An antibody against a MarR family regulator: questions and answers on binder changes

The target is a MarR family transcriptional regulator from Halobacteria, shown here as a sequence that may be one domain of it.

Target sequence: MRKSGKWMVLLDERILELFVESDEDYMSVSEIAEHPRIPYSSQYVGQRSRKLANHGLLYAVGNGMYTLTDEGEAYLKGEYNAAENGNAEVSTSEDAGETQDEA

Starting antibody, heavy-chain and light-chain variable domains, each numbered sequentially from its own first residue: VH: EVQLQESGPGLVKPSQSLSLTCTVTGYSITDDQWWNWLRQLPGNKLEWMGYITPSGYTYYNPSLKRRISITRDTSKNQFFLQLNSVTTEDTATYYCARLDVLETSSLDYWGQGTSVTVSS VL: DIQMTQTTSSLSASLGDRVTISCRASQDVLNVLNWYQQKPDGTVKLLIYYASSLHSGVPSRFSGSGSGTDYSLTISNLDQDDIATYFCQQNIQRTPTFGGGTKLEIK

The two are predicted to dock like this:
Amino acid sequence: MRKSGKWMVLLDERILELFVESDEDYMSVSEIAEHPRIPYSSQYVGQRSRKLANHGLLYAVGNGMYTLTDEGEAYLKGEYNAAENGNAEVSTSEDAGETQDEA
Amino acid sequence: EVQLQESGPGLVKPSQSLSLTCTVTGYSITDDQWWNWLRQLPGNKLEWMGYITPSGYTYYNPSLKRRISITRDTSKNQFFLQLNSVTTEDTATYYCARLDVLETSSLDYWGQGTSVTVSS
Amino acid sequence: DIQMTQTTSSLSASLGDRVTISCRASQDVLNVLNWYQQKPDGTVKLLIYYASSLHSGVPSRFSGSGSGTDYSLTISNLDQDDIATYFCQQNIQRTPTFGGGTKLEIK
């Protein structure tokens, strides 16, 4: 069972899933928005991709391109709790105990 | 215009913690960009240390072995570096910088740098 | 980590010259490659992003090129203000890495 954060919306799940299904390690917002299972504008997809990167599930590499992080992959497997802001260890049971400032 | 300025002690004793402040003007640190610490070690060796995002998520260079902590005070538009258990090998010029994650994937604004010596 | 190599650590040239600084990555960085200028006083500025895109306010005599693992910075019509150390940097991975720098001096 995936452990979503209150900040997440359904589109976030669909975006992350595309990275797992893709043969490419990197995708642009345009490529994501063109996918048949993504019925949203590239502007909205871009907004959500930035949000996912700000929460550590994607990594932004410029020109609207992103890649999936270890945390993003672990989230999809139910092994990462996206409800918590933090630098979580995704493959080990290490504590995500580094202090995060609140906005 | 976006400006960053490092501040903090220039001399730290071994085994203690190094603490630095980056003060940002002209852009909110809770806006879209990511806030980084870097250092330049002897021999022109630039090393990225870590960043903090608008959501408060942090990611650190694995080489720093969890000695590093990056935090922020959004009310003062400042972010901070703490490096624990320093040795003389941590003697460097320290920089804060903004990573533009929207377009360029580059460190587009840097502080002027602050020299830190770790010495008995 | 991706290693970035600038084999030339120091370069001497005359005013008005055209110089080329090389950078090699240990693996493909997909043009996510930046160039920075560090002046003698320690000030650092972005010059080129995404291998060849000129940052706002940078003179057009700076240009970047390359792909894959091999990248170059070219400075045309060398000016006294170009005395600096130049660094390449990859940002394709979450741990960005820099080249060792190339120090440019004017004869």

Structures and outcomes alike are computed, not measured: each change is judged by comparing the modelled interface with and without it.

Round 1. The parent, meaning the best design so far, is the starting antibody. In the second heavy-chain loop, CDR-H2, the change T53Y replaces a small hydroxyl-bearing side chain with a large aromatic one. How does it fare?

Result: T53Y is strongly disfavored by the calculation, and the parent stays. In the parent, heavy-chain Thr53 rests against the target's Asn54, and its side chain hydrogen-bonds to that residue's backbone. With Tyr53 the model settles on no dependable placement, so no new contacts can be read. Tyrosine's bulk may simply be too much for a spot that suits a small residue.

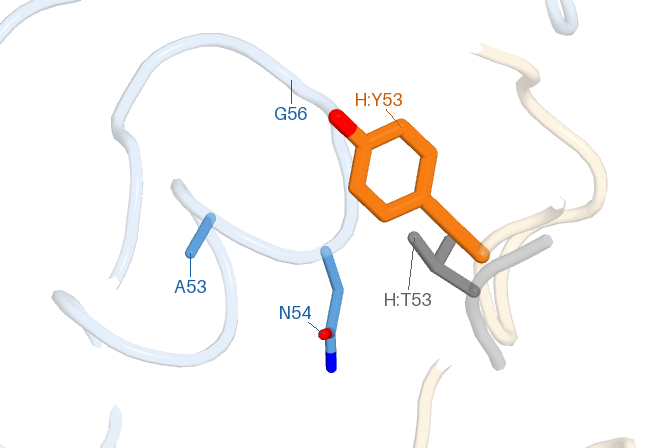
Heavy-chain T53Y near the target's Ala53, Asn54 and Gly56, with the old side chain in gray, the new one in orange and the target's residues in blue. Each close-up shows one of several predicted models, with close polar atoms joined by dashes; the text counts only contacts that most of the models share.

Round 2. One position along in CDR-H2, the change P54Y trades a compact, rigid proline for tyrosine. What does the calculation make of it?

Result: Predicted affinity is much lower, and the parent is unchanged. Heavy-chain Pro54 sits against the target's Asn54 in the parent. Once it becomes Tyr54, the predicted complex is too uncertain to yield contacts. Size is again a plausible reason, since tyrosine is far larger than proline.

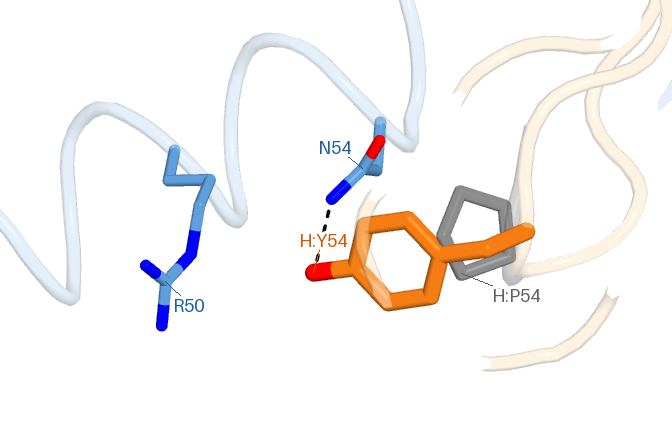
Heavy-chain P54Y with the target's Arg50 and Asn54.

Round 3. Still in CDR-H2, the change Y57K swaps an aromatic side chain for a long, positively charged one. Is it favored?

Result: No, Y57K is strongly disfavored by the calculation, so the parent carries on. Heavy-chain Tyr57 lies against the target's His55 and Gly56 and hydrogen-bonds to its Glu71. For Lys57 the model gives no trustworthy arrangement. Lysine could in principle attract Glu71, but it has no aromatic ring, and that loss may matter more.

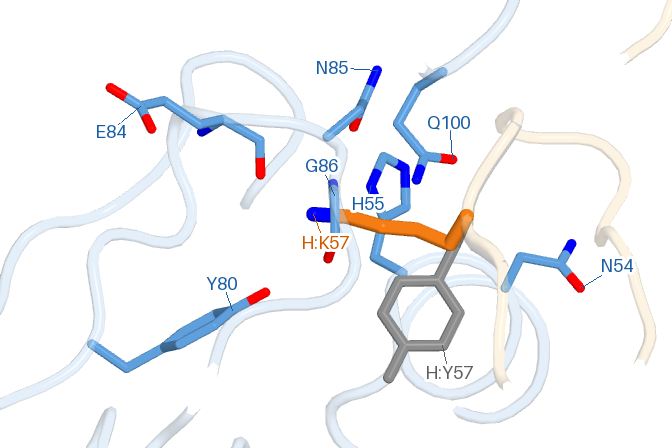
Heavy-chain Y57K, the variant laid onto the earlier design's pose, with the target's Asn54, His55, Tyr80, Glu84, Asn85, Gly86 and Gln100.

Round 4. In the third heavy-chain loop, CDR-H3, the change E103D shortens an acidic side chain while keeping its charge. Does predicted affinity move?

Result: Hardly at all; E103D is neither favored nor disfavored, and the parent is kept. In the parent, heavy-chain Glu103 and the target's Asn63 are joined backbone to backbone. Asp103 holds no lasting contact, the antibody shifts its placement, and heavy-chain Ser105 no longer rests on the target's Val61. Why these losses cost nothing overall is not clear from the contacts.

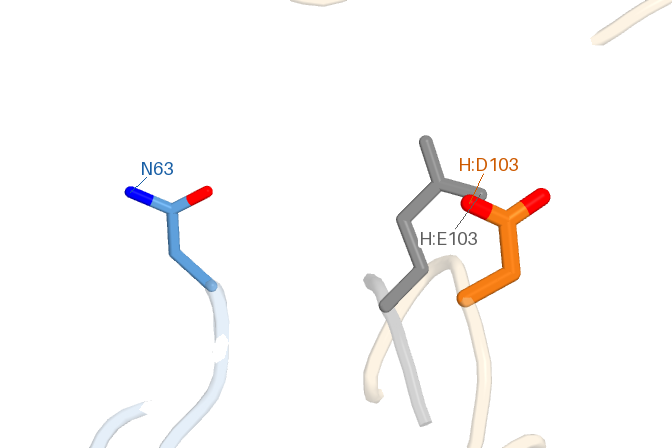
Heavy-chain E103D with the target's Asn63.

Round 5. Next door in CDR-H3, the change L102F replaces one nonpolar side chain with a larger, aromatic one. What happens?

Result: L102F is strongly favored by the calculation and becomes the new parent. Heavy-chain Leu102 touches only the target's Arg50. Phe102 reaches Arg50, Ala53, Ala60 and Tyr66, and its backbone pairs with that of Asn63. On the light chain, Tyr50 gains side-chain hydrogen bonds to the backbones of the target's Val61 and Asn63, and Ile92 gains a backbone hydrogen bond to Tyr26. The broad, nonpolar ring probably covers more of this surface than leucine can.

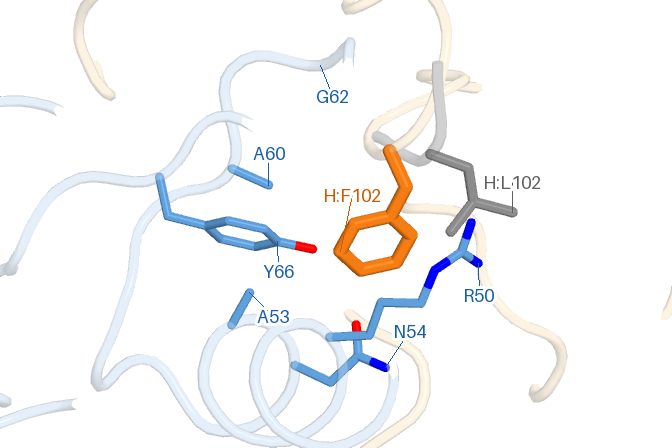
Heavy-chain L102F with the target's Arg50, Ala53, Asn54, Ala60, Gly62 and Tyr66.

Round 6. Turning to the third light-chain loop, CDR-L3, the change Q93K exchanges a neutral polar side chain for a positively charged one. Is predicted affinity higher or lower?

Result: It is higher, and the antibody with Lys93 is now the parent. The listed contact is the same before and after: the backbone of light-chain residue 93 hydrogen-bonds to the target's Tyr59. The contacts therefore do not explain the gain. One possibility is that a positive charge suits a target rich in acidic residues.

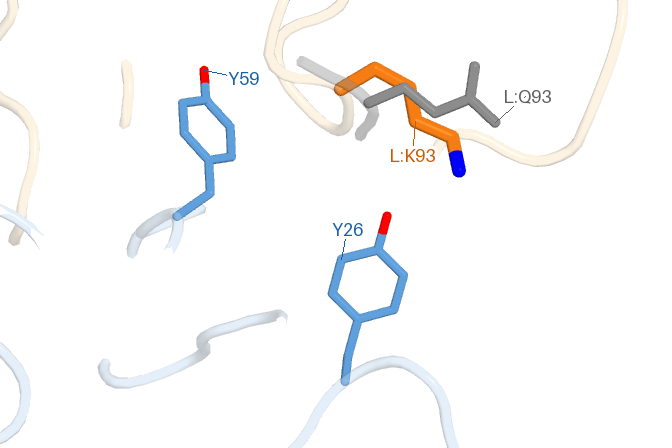
Light-chain Q93K with the target's Tyr26 and Tyr59.

Round 7. Two changes arrive together in CDR-H3: F102Q, which puts a polar side chain in place of the aromatic ring, and S105N, which enlarges a small polar one. How does the pair do?

Result: The pair is strongly disfavored, and the parent stands. Heavy-chain Phe102 had covered the target's Arg50, Ala53, Asn54, Ala60 and Tyr66; Gln102 keeps only a faint touch on Arg50. Asn105 does gain a side-chain hydrogen bond to the backbone of Ala60 and contact with Gly62, while still resting on Val61. However, the placement shifts, and three other links vanish: heavy-chain Asp32's salt bridge with Arg50, Glu103's backbone pairing with Asn63, and light-chain Ile92's backbone bond to Tyr26. Losing the aromatic ring is a likely contributor, though the two changes cannot be separated.

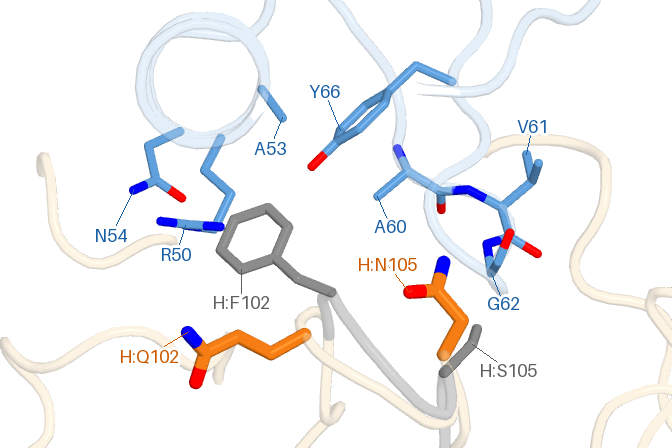
Heavy-chain F102Q and S105N with the target's Arg50, Ala53, Asn54, Ala60, Val61, Gly62 and Tyr66.

Round 8. Back at heavy-chain position 53 in CDR-H2, the change T53S keeps the hydroxyl and removes a methyl group. Does so small a trim register?

Result: It does. Predicted affinity is lower, and threonine remains in the parent. Ser53 makes the same listed contacts with the target's Asn54 as Thr53 did, both the packing and the side-chain hydrogen bond to its backbone. The missing methyl group may leave a slightly poorer fit, but the contacts themselves show no difference.

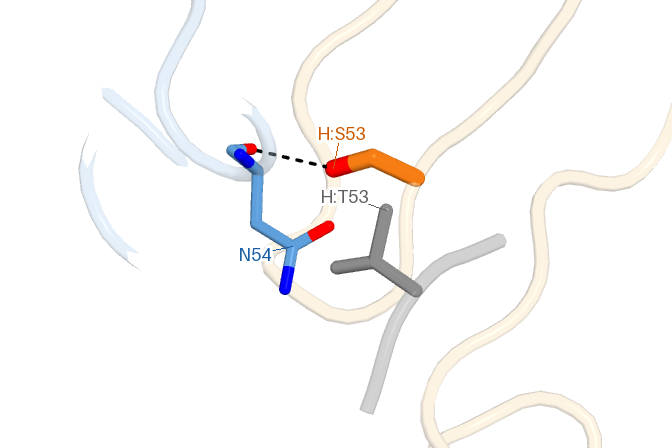
Heavy-chain T53S with the target's Asn54.

Round 9. Another pair, both on the heavy chain: P54S in CDR-H2 puts a small polar residue in place of proline, and V101I in CDR-H3 lengthens a nonpolar side chain. Is the combination favored?

Result: The calculation disfavors it, so neither change is carried forward. Pro54 had rested on the target's Asn54; Ser54 hydrogen-bonds to it instead. Ile101 improves on Val101's slight touch, lying against Tyr59 and Ala60 and pairing backbone to backbone with Gly62. Meanwhile, heavy-chain Ser55 loses its hydrogen bond to the backbone of Asn54. Perhaps disturbance in CDR-H2 outweighs the gain in CDR-H3, but the pair was never split.

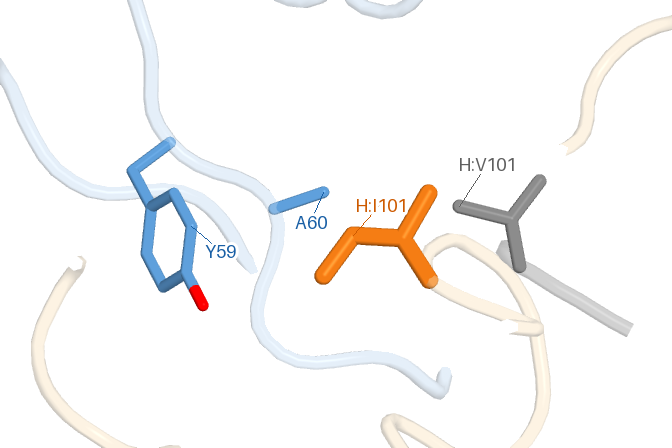
Heavy-chain V101I with the target's Tyr59 and Ala60.

Round 10. The change E103D returns, now in a parent that carries heavy-chain Phe102 and light-chain Lys93. Does the new setting alter the answer?

Result: Yes; this time predicted affinity is lower, and glutamate is retained. The backbone pairing between heavy-chain residue 103 and the target's Asn63 is present with either side chain, so the listed contacts do not account for the drop. The shorter reach of aspartate's charge is one possible cause.

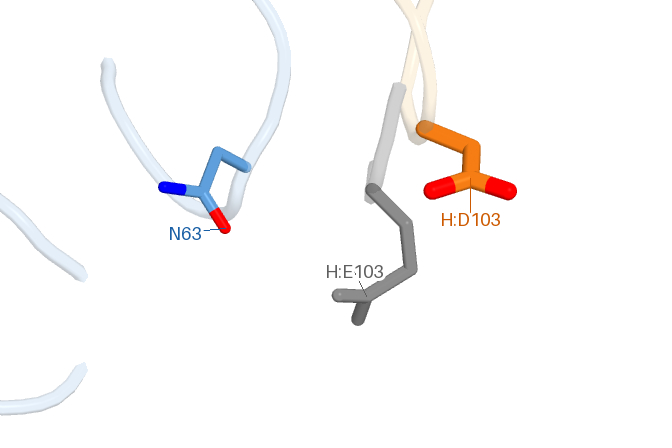
Heavy-chain E103D with the target's Asn63.

Round 11. At heavy-chain position 102, the change F102Y keeps the aromatic ring and adds a hydroxyl group. Better or worse?

Result: Worse, by the calculation, and the parent keeps its phenylalanine. Tyr102 gains side-chain hydrogen bonds, one to the backbone of the target's Arg50 and one to Asn54. It still lies against Arg50, Ala60 and Tyr66 and keeps the backbone pairing with Asn63, but it no longer packs against Ala53 or Asn54. The added polar group may fit less comfortably in a place that favors a purely nonpolar ring.

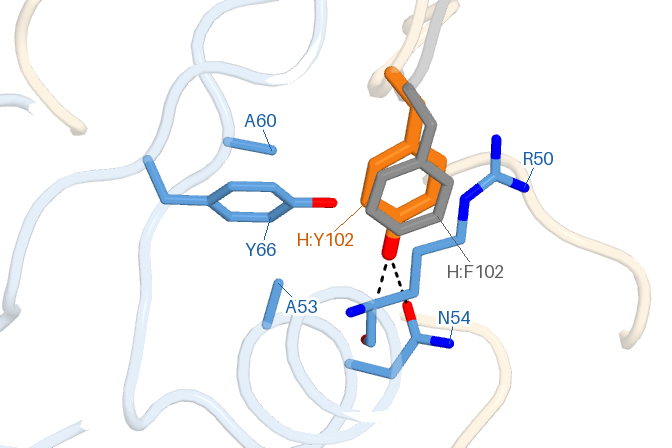
Heavy-chain F102Y with the target's Arg50, Ala53, Asn54, Ala60 and Tyr66.

Round 12. Two light-chain changes come together: L30R in CDR-L1, from nonpolar to positively charged, and I92Y in CDR-L3, from aliphatic to aromatic. What is the verdict?

Result: The pair is favored by the calculation, and both changes enter the new parent. Leu30 had rested on the target's Tyr26, whereas Arg30 makes no lasting contact. Tyr92 keeps the backbone hydrogen bond to Tyr26 and still packs there, though it gives up Val61. Light-chain Asn91 also gains a backbone hydrogen bond to Tyr59. An aromatic side chain may suit Tyr26 well, but the gain belongs to the pair, not to either change alone.

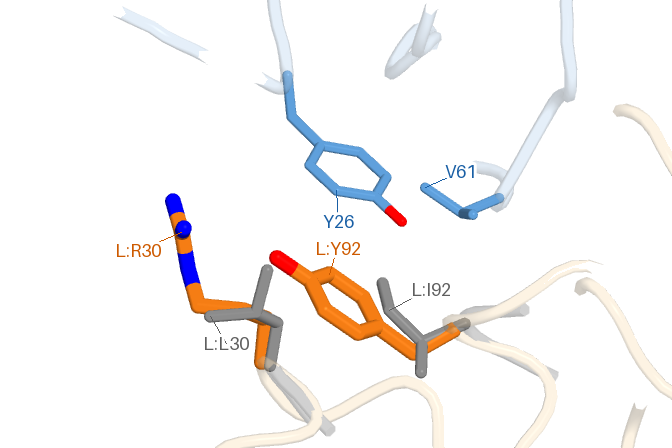
Light-chain L30R and I92Y with the target's Tyr26 and Val61.

Round 13. CDR-H2 receives two changes at once: T53K, which adds length and positive charge, and S55G, which removes a side chain altogether. How does the parent compare?

Result: The parent is far ahead; the pair is strongly disfavored. Thr53 and Ser55 each use their side chains to hydrogen-bond to the backbone of the target's Asn54, and both pack on it, with Ser55 also touching His55. With Lys53 and Gly55, no reliable placement emerges. Glycine has no side chain with which to replace serine's contacts, which may be part of the trouble, but the share of each change is unknown.

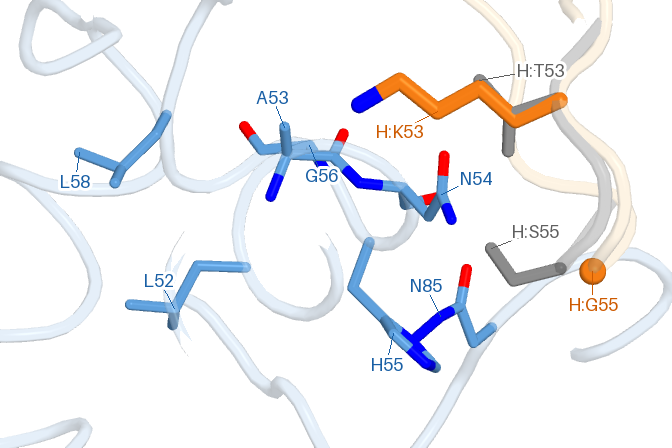
Heavy-chain T53K and S55G, the variant laid onto the earlier design's pose, with the target's Leu52, Ala53, Asn54, His55, Gly56, Leu58 and Asn85.

Round 14. One change falls on each chain: S105E in CDR-H3 introduces a negative charge, and K93M in CDR-L3 removes a positive one. Does the calculation approve?

Result: Predicted affinity is much lower, and the parent holds. Heavy-chain Ser105 rests on the target's Val61, and the backbone of light-chain Lys93 bonds to Tyr59. The model offers no settled pose for the double variant. Both changes make the antibody more negative, which may sit poorly with an acidic target, but their effects cannot be told apart.

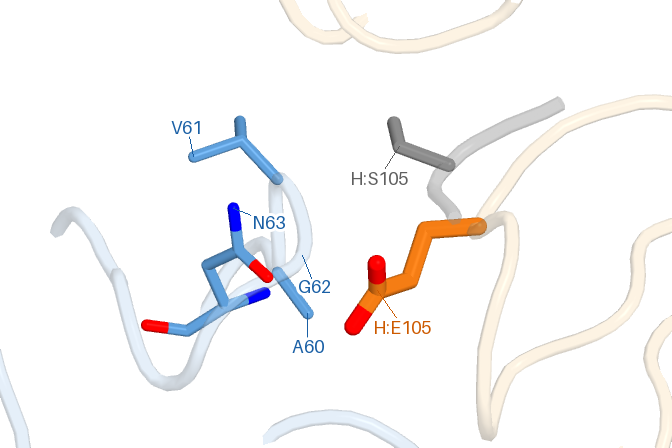
Heavy-chain S105E, the variant laid onto the earlier design's pose, with the target's Ala60, Val61, Gly62 and Asn63.

Round 15. In CDR-L3, the change N91D replaces a neutral side chain with a negatively charged one of nearly the same size. How much does this matter?

Result: A great deal; N91D is strongly disfavored, and asparagine stays. Light-chain Asn91 bonds to the target's Tyr59 through both its backbone and its side chain. Asp91 keeps the side-chain bond but loses the backbone one. The new negative charge is a reasonable suspect, given how little the size changes.

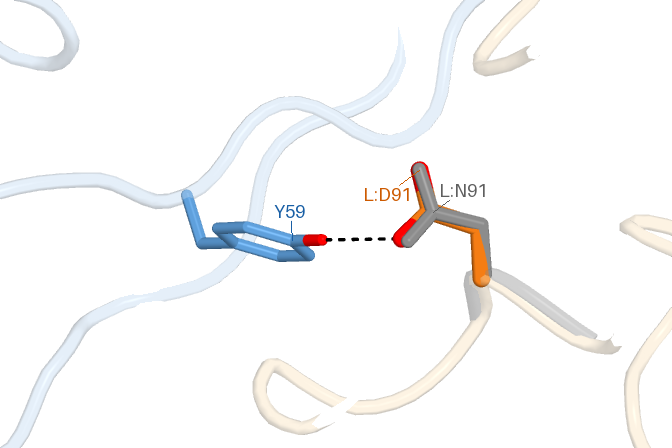
Light-chain N91D with the target's Tyr59.

Round 16. Two CDR-L3 changes are made together: N91T, to a smaller polar side chain, and R94L, from positively charged to nonpolar. Where does predicted affinity go?

Result: Almost nowhere; the pair is neither favored nor disfavored, and the parent is retained. Thr91 keeps the backbone bond to the target's Tyr59 but not the side-chain one. Leu94 still packs on Tyr59, while Arg94's contact with Thr69 and salt bridge with Glu71 are gone. Heavy-chain Val101 now rests on Ala60. Leucine's nonpolar contact may partly make up for the lost charge, though the contacts do not settle it.

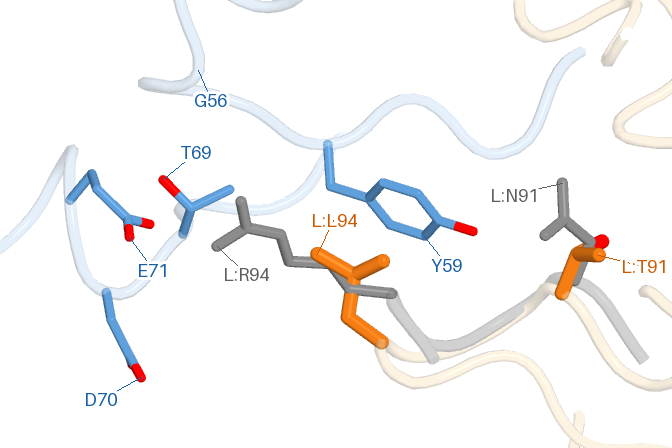
Light-chain N91T and R94L with the target's Gly56, Tyr59, Thr69, Asp70 and Glu71.

The best design overall is the parent from round 12, with heavy-chain L102F and light-chain L30R, I92Y and Q93K; its predicted affinity is much higher than the starting antibody's: VH: EVQLQESGPGLVKPSQSLSLTCTVTGYSITDDQWWNWLRQLPGNKLEWMGYITPSGYTYYNPSLKRRISITRDTSKNQFFLQLNSVTTEDTATYYCARLDVFETSSLDYWGQGTSVTVSS VL: DIQMTQTTSSLSASLGDRVTISCRASQDVRNVLNWYQQKPDGTVKLLIYYASSLHSGVPSRFSGSGSGTDYSLTISNLDQDDIATYFCQQNYKRTPTFGGGTKLEIK

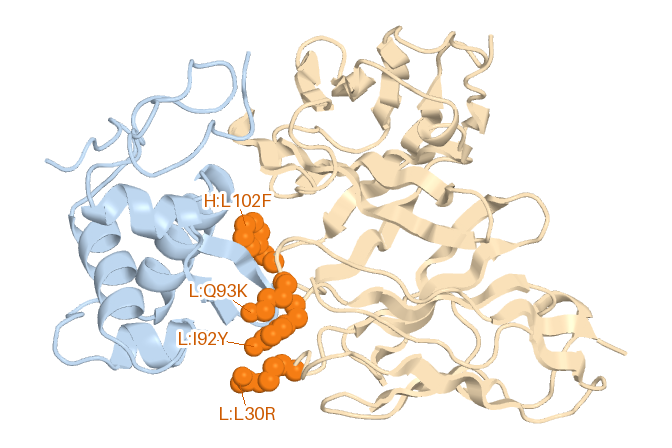
The whole final complex, with the target in pale blue, the binder in pale orange and the side chains that differ from the start as orange spheres.

What does this target want from a binder? The predictions favor a large, nonpolar aromatic side chain at heavy-chain position 102, set against the target's Arg50, Ala53, Asn54, Ala60 and Tyr66. Phenylalanine does better there than leucine or tyrosine, and glutamine fails in company with another change.

Around the target's Asn54, the predictions favor keeping CDR-H2 compact: threonine at 53, proline at 54 and serine at 55. Tyrosine is best avoided at 53 and 54, and even serine at 53 costs something. The evidence on serine at 54 and glycine at 55 comes only from paired changes. Tyr57 is worth keeping over lysine for its contacts with His55, Gly56 and Glu71. Glutamate at 103 is the safer choice, since aspartate is neutral in one parent and worse in another; in the final model Glu103 and Asp32 both form salt bridges with Arg50. Trp34, which meets Ala53, Asn54 and Tyr59, was never varied.

On the light chain, the predictions favor lysine over glutamine at 93 and a neutral residue at 91, where aspartate is to be avoided. Arginine at 30 and tyrosine at 92 are supported only as a pair. Arg94 reaches Glu71, yet leucine there is tolerated alongside N91T, so its importance remains open. Whether any of these antibodies really binds is unknown.